Designing a nanobody against a Paenibacillus phosphopantetheine-binding protein

This site poses a mixed chemical problem: a hydrophobic helical surface lies beside a strongly acidic loop, and a binder has to cover one while accommodating the charges of the other. The target was a phosphopantetheine-binding protein from Paenibacillus. All structures and outcomes here were computed, not measured at the bench.

Target sequence: MNRDQCKQQLLEVMRTKLNLHHIERLEEKMHLQEELRIDSVTLIQLLVYIELEMGYEVPDEDIEPSTFKTVEGLIDFIATLERNDLHQVSVQSNTEDKQ

Starting nanobody: EVQLVESGGGLVQAGDSLRLSCTASGRRYIGKNKAWFRQAPGKEREFVSVIRMKKGTTDYADSVRGRFSISADSAKNTVYLQMNSLKPEDTAVYYCAVTLFDVPDLSHIEAAVSHWGQGTQVTVSS

Predicted structure:
Amino acid sequence: MNRDQCKQQLLEVMRTKLNLHHIERLEEKMHLQEELRIDSVTLIQLLVYIELEMGYEVPDEDIEPSTFKTVEGLIDFIATLERNDLHQVSVQSNTEDKQ
Amino acid sequence: EVQLVESGGGLVQAGDSLRLSCTASGRRYIGKNKAWFRQAPGKEREFVSVIRMKKGTTDYADSVRGRFSISADSAKNTVYLQMNSLKPEDTAVYYCAVTLFDVPDLSHIEAAVSHWGQGTQVTVSS
Repeated sequence: MNRDQCKQQLLEVMRTKLNLHHIERLEEKMHLQEELRIDSVTLIQLLVYIELEMGYEVPDEDIEPSTFKTVEGLIDFIATLERNDLHQVSVQSNTEDKQ
Repeated sequence: EVQLVESGGGLVQAGDSLRLSCTASGRRYIGKNKAWFRQAPGKEREFVSVIRMKKGTTDYADSVRGRFSISADSAKNTVYLQMNSLKPEDTAVYYCAVTLFDVPDLSHIEAAVSHWGQGTQVTVSS
């Protein structure tokens, strides 16, 4: 996924899943806390939706919210993540699976 | 989609033991952390215990440490909460949850929950 697509998916999650309606667009230089008013609890929730809605596997290690300062830093983090099998299922053809 | 089904709740006397079970449908979250939370009437939901499925480590709220024990049976996709030396203060609805990752501050762990069970009532009479 390219950075513009990632930014648009993040915006959609922020607005529709986290109800952050004050955010109308994202620029990579924007600060998550100071400009977008995303606190630590909300950032943890955003990481949950990055996995559930955007199809990435967030590592199950300790996640420190304060390490994410800007939209750029968050997109860089997402670029390091593996895709999960949910994304594979969503693009599957009509072939029946015998699992 | 995953469904979490708790069982084993009931009415017991102070000092009794009780074991809760939580079985997850589907295999996607077998390796993800599982947690128990509880909510007493008129109070906010609070963290009880977590088991880190890959690391094998556990943590507990101070109020239950030494009395409660969390464990898992991966073959059955089931997590257990063994509750010993129950007190009336343990009366609550107990919820099983999937947490997608660890957070260093356990006061924030609820934000990492992706899926909740329906809850099972535990009532401890004096």

Numbering runs sequentially along each chain, without an antibody scheme. Initially, the binder's CDR3 made most of the contacts. Its F101 lay among target I44, L47, V48, V58 and I63, with binder L100 and V103 on either side. From CDR2, K54 reached D60 in the target's acidic stretch of D60, E61 and D62. Each mutant was made from the parent sequence, meaning the best design so far, and compared with it.

D102F was worth a look, because it improved predicted binding. In CDR3, D102 had hydrogen-bonded through its backbone to target D60 and I63, but held a negative charge near target D62. Phenylalanine kept the I63 bond and removed the charge, which probably relieved repulsion. Binder K54 lost target D60, while binder N33 and R52 engaged the acidic loop. This mutant became the parent sequence.

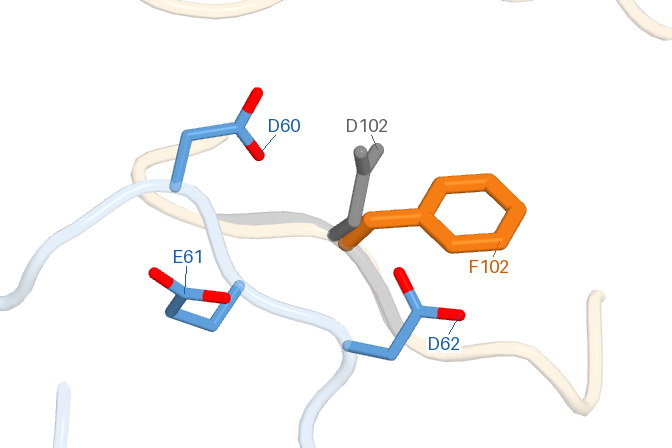
D102F near target D60, E61 and D62, with the old side chain gray, the new one orange and target residues blue. Throughout, dashed lines are the polar contacts of just the one model drawn; the discussion ignores those that don't recur across predictions.

Carrying F101T and S114I, the binder was predicted to attach far less firmly. Threonine gave up the ring's hydrophobic contacts for target D60 and E61, and the binder shifted. I114, also in CDR3, reached target L52, but that apparently could not compensate. Neither mutation was kept.

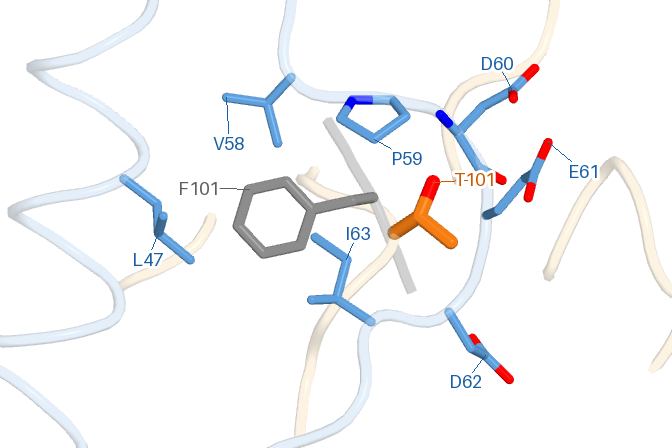
F101T with target L47 and the stretch from V58 to I63.

The short version for R28P with Y29V: likely no change in modelled binding. In CDR1, neither arginine nor proline at 28 had a lasting partner, and Y29 had only grazed target E51 and L52, so there seemed little to lose. The parent sequence stayed.

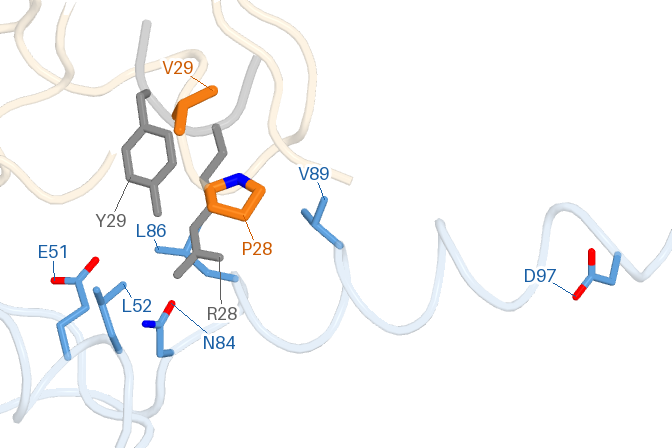
R28P and Y29V with target E51, L52, N84 and L86.

The predicted effect of L100Y with V113K was much weaker binding. Binder L100 had rested on target V48, E51 and L52, and binder V113 had brushed V48. The mutant could not be placed reliably, so extra bulk or charge near this hydrophobic surface is only a possible cause. It was dropped.

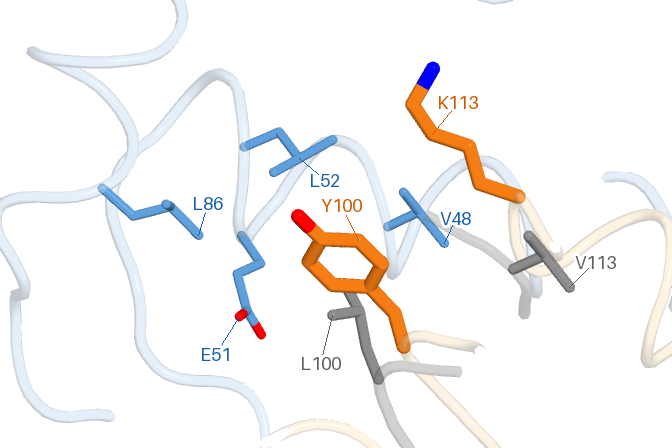
L100Y and V113K with target V48, E51 and L52.

G31R with K32R improved computed binding. In CDR1, K32 had formed a salt bridge with target E51 and a hydrogen bond to the target's V58 backbone. Arginine, with its broader charged group, bridged target E51 and E57, and binder R28 and Y29 also engaged E51. R31 found no lasting partner, though the mutations were not tested apart. Both entered the parent sequence.

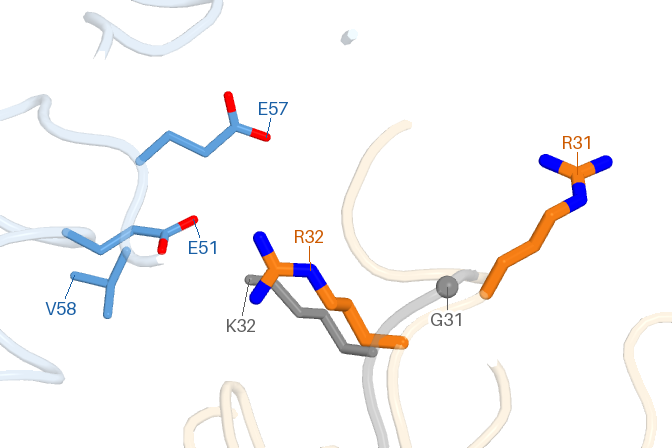
K32R and G31R with target E51, E57 and V58.

With I30S and F102D, the binder was expected to hold less firmly. Binder position 30 stayed clear of the target, while D102 again put a negative charge beside target D62, a plausible cause. Binder R28 and Y29 also lost their bonds to target E51. The pair was discarded.

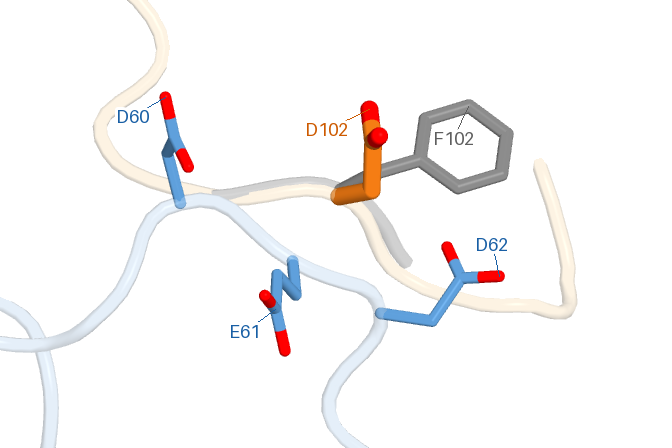
F102D with target D60, E61 and D62.

In short, Y29F with L100G gave far worse predicted binding. Phenylalanine lacks the hydroxyl available to Y29 for bonding with target E51, and it made no sustained contact. Glycine had no side chain to replace leucine against target V48. Either loss could have mattered, and the parent sequence stood.

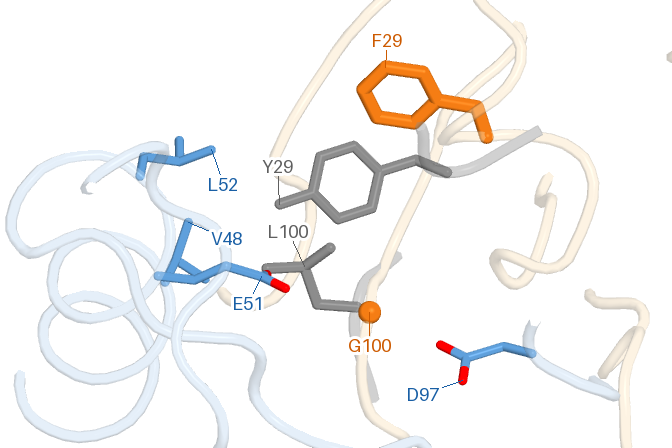
L100G and Y29F with target V48, E51 and L52.

The modelled effect of T99V with I109L was stronger binding. Neither CDR3 position touched the target consistently before or after, and binder H108 lost its contact with target I44. The contacts do not explain the gain, although an effect on loop shape is conceivable. Both mutations were carried forward.

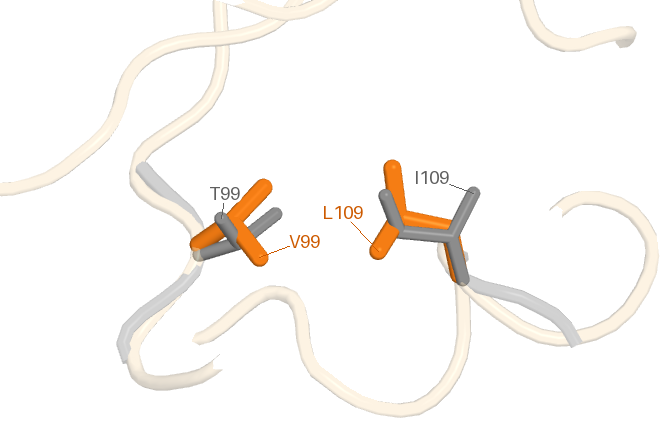
T99V and I109L, with no target residue close enough to be drawn.

R32Y with F101N greatly impaired predicted binding. Binder position 32 traded target D60 for E51, while the small, polar N101 abandoned the hydrophobic patch and only skimmed target D60. The binder shifted, as in the F101T mutant, suggesting that the ring helped set its position. The mutant was rejected.

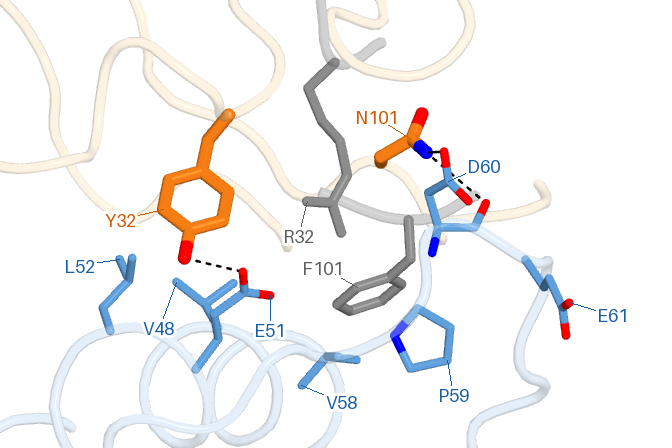
F101N and R32Y with target V48, E51, V58 and D60.

Carrying R52Y alone, the binder was predicted to attach less firmly. This CDR2 arginine had formed a salt bridge with target D62, whereas neutral tyrosine found no stable partner. Binder V103 also came off target I44. A positive charge facing the acidic loop appeared useful here, and the arginine stayed.

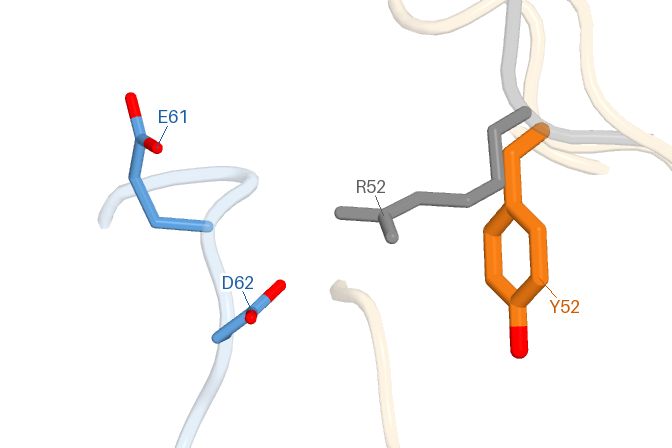
R52Y with target E61 and D62.

The short version for R28H with K55V: about the same predicted binding. H28 still leaned on target L86 but lost arginine's salt bridge to target E51, and V55 in CDR2 lost lysine's bridge to target D62. Those bridges seemed dispensable, perhaps because water competes well for exposed charges. The parent sequence was retained.

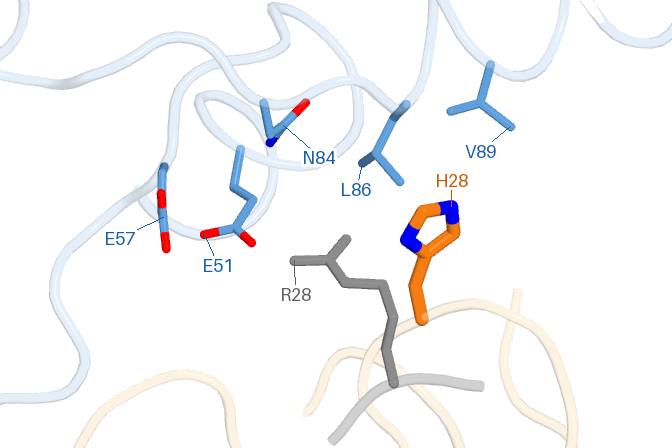
R28H with target E51, N84 and L86.

The expected effect of A111G with S114N was far weaker binding. In CDR3, A111 had sat against target V41 and I44, but glycine made only glancing contacts. Binder position 114 remained marginal, and binder Y29 lost target E51 and L52. Removing alanine's methyl group may have cost both packing and loop stiffness. Neither mutation was kept.

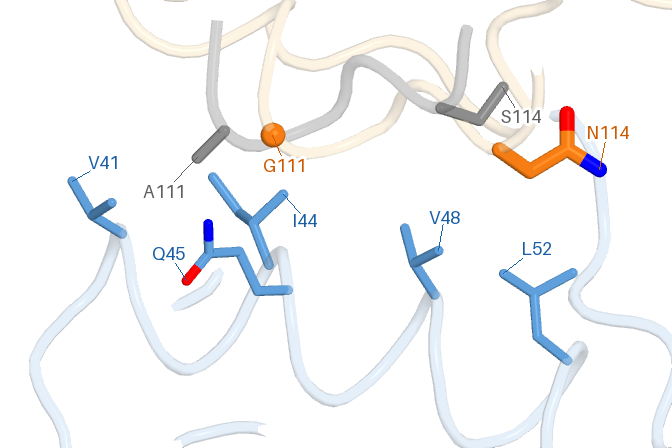
A111G and S114N with target V41, I44, V48 and L52.

L100W with F102M sharply impaired computed binding. Tryptophan hydrogen-bonded to target E51 and reached target L52, but gave up leucine's contact with target V48. Methionine kept the backbone bond to target I63 and lost the one to E61. Poor fit of the bulky ring is plausible, though the mutations cannot be separated. Both were dropped.

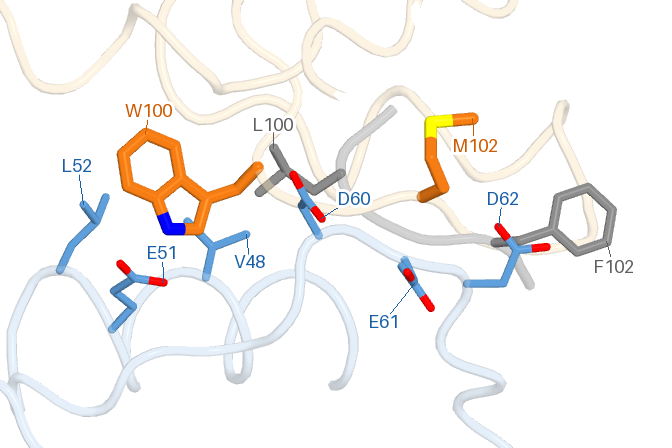
L100W and F102M with target V48, E51, L52 and D60 to D62.

With R32K and F102D, the modelled binder held far less firmly. Lysine formed a salt bridge with target E51 in place of arginine's contact with target D60, and aspartate again sat near target D62. Repulsion probably contributed, along with the lost bonds from binder R28 and Y29 to E51. The parent sequence stood.

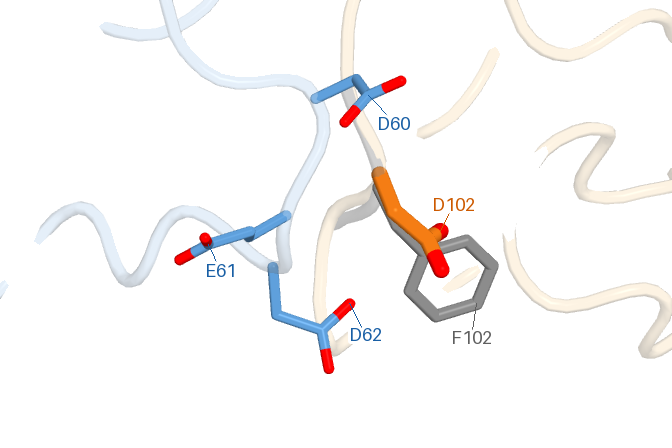
F102D beside target D60, E61 and D62.

In brief, F102D with L109V meant worse predicted binding. Binder position 109 remained off the interface. D102 made backbone bonds to target D60 and I63 but brought its charge close to D62, and binder R32, N33 and R52 lost their contacts with that loop. This again fitted repulsion, and the mutant was set aside.

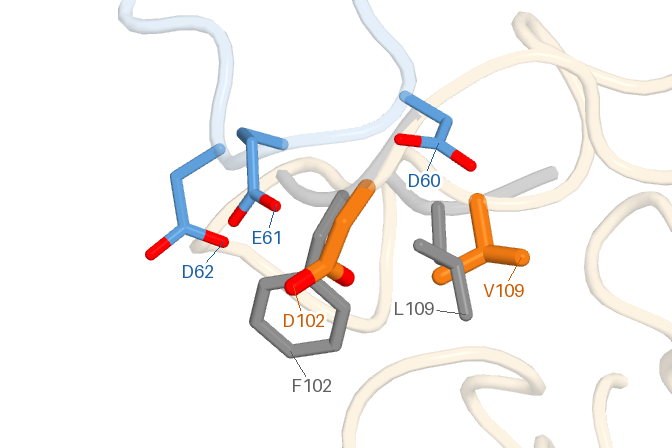
F102D and L109V with target D60, E61 and D62.

The predicted effect of R28N with F101Y was much weaker binding. N28 lost target E51, N84 and L86. Y101 kept much of the ring's packing and hydrogen-bonded to the backbone of target I44, but lost target V48. Since other replacements at 28 had been tolerated, a hydroxyl in a hydrophobic site is the likelier cause. Neither was kept.

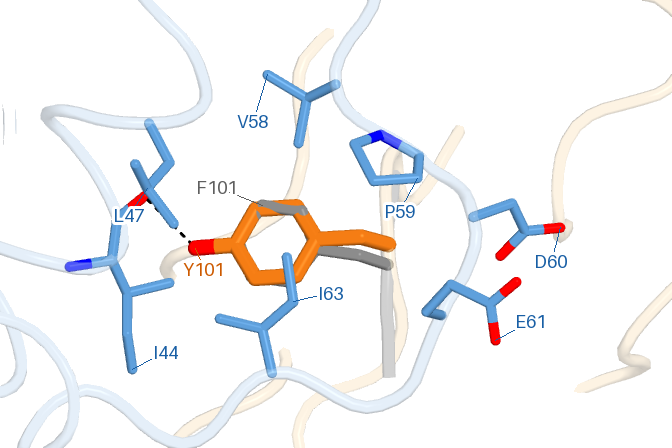
F101Y with target I44, L47, V58 and I63.

R27I with F101Q severely impaired modelled binding. In CDR1, R27 had merely brushed target L86, and isoleucine made no lasting contact. Glutamine replaced phenylalanine's close packing with faint contacts along the target's acidic loop, probably the greater loss. The parent sequence stayed.

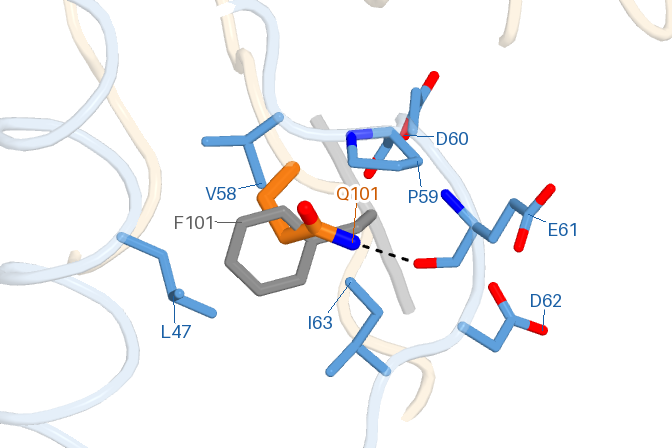
F101Q with target L47 and V58 through I63.

Carrying R32Y and V103T, the binder was expected to attach much less firmly. Y32 stayed against target D60 and hydrogen-bonded to target E51, which binder Y29 lost. T103 still touched target I44, as valine had. Losing a positive charge near acids and placing a hydroxyl against a hydrophobic side chain could each have hurt. The pair was rejected.

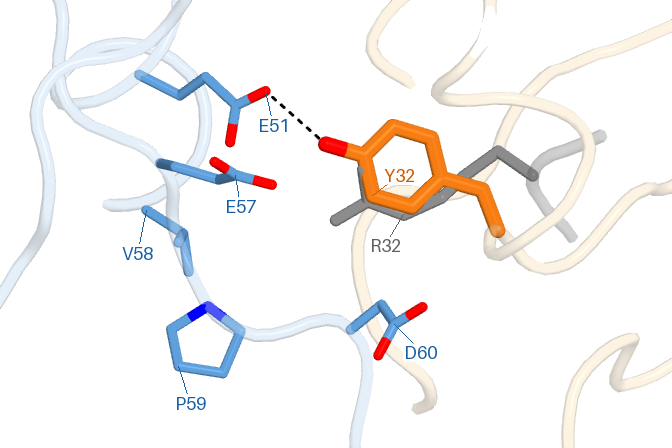
R32Y with target E51, E57 and D60.

The best design overall carried G31R, K32R, T99V, D102F and I109L. Its interface was confidently modelled, and its predicted binding was far better than that of the starting nanobody.

Final sequence: EVQLVESGGGLVQAGDSLRLSCTASGRRYIRRNKAWFRQAPGKEREFVSVIRMKKGTTDYADSVRGRFSISADSAKNTVYLQMNSLKPEDTAVYYCAVVLFFVPDLSHLEAAVSHWGQGTQVTVSS

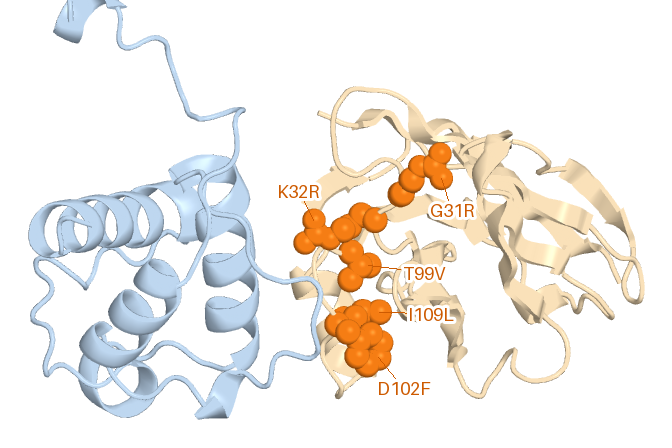
The whole final complex, with the target pale blue, the binder pale orange and side chains that differ from the start as orange spheres.

The predictions favored a hydrophobic CDR3 centered on F101, lying against target I44, L47, V48, V58 and I63. Around it, they favored aliphatic side chains: binder L100 on target V48, binder V103 on target I44, and binder A111 on target V41 and I44. Every mutant that altered these binder positions fared far worse, although each carried a second mutation.

Toward the target's acids, the predictions favored arginine at binder positions 32 and 52, with only 52 tested alone, and uncharged phenylalanine at 102, its backbone bonded to the target loop. The salt bridges from binder R28 and K55 appeared optional. The things to avoid, on this evidence, were aspartate at 102, polar replacements for F101 (even tyrosine), glycine or bulky aromatics at 100, and loss of the nonpolar character or packing at 103 and 111.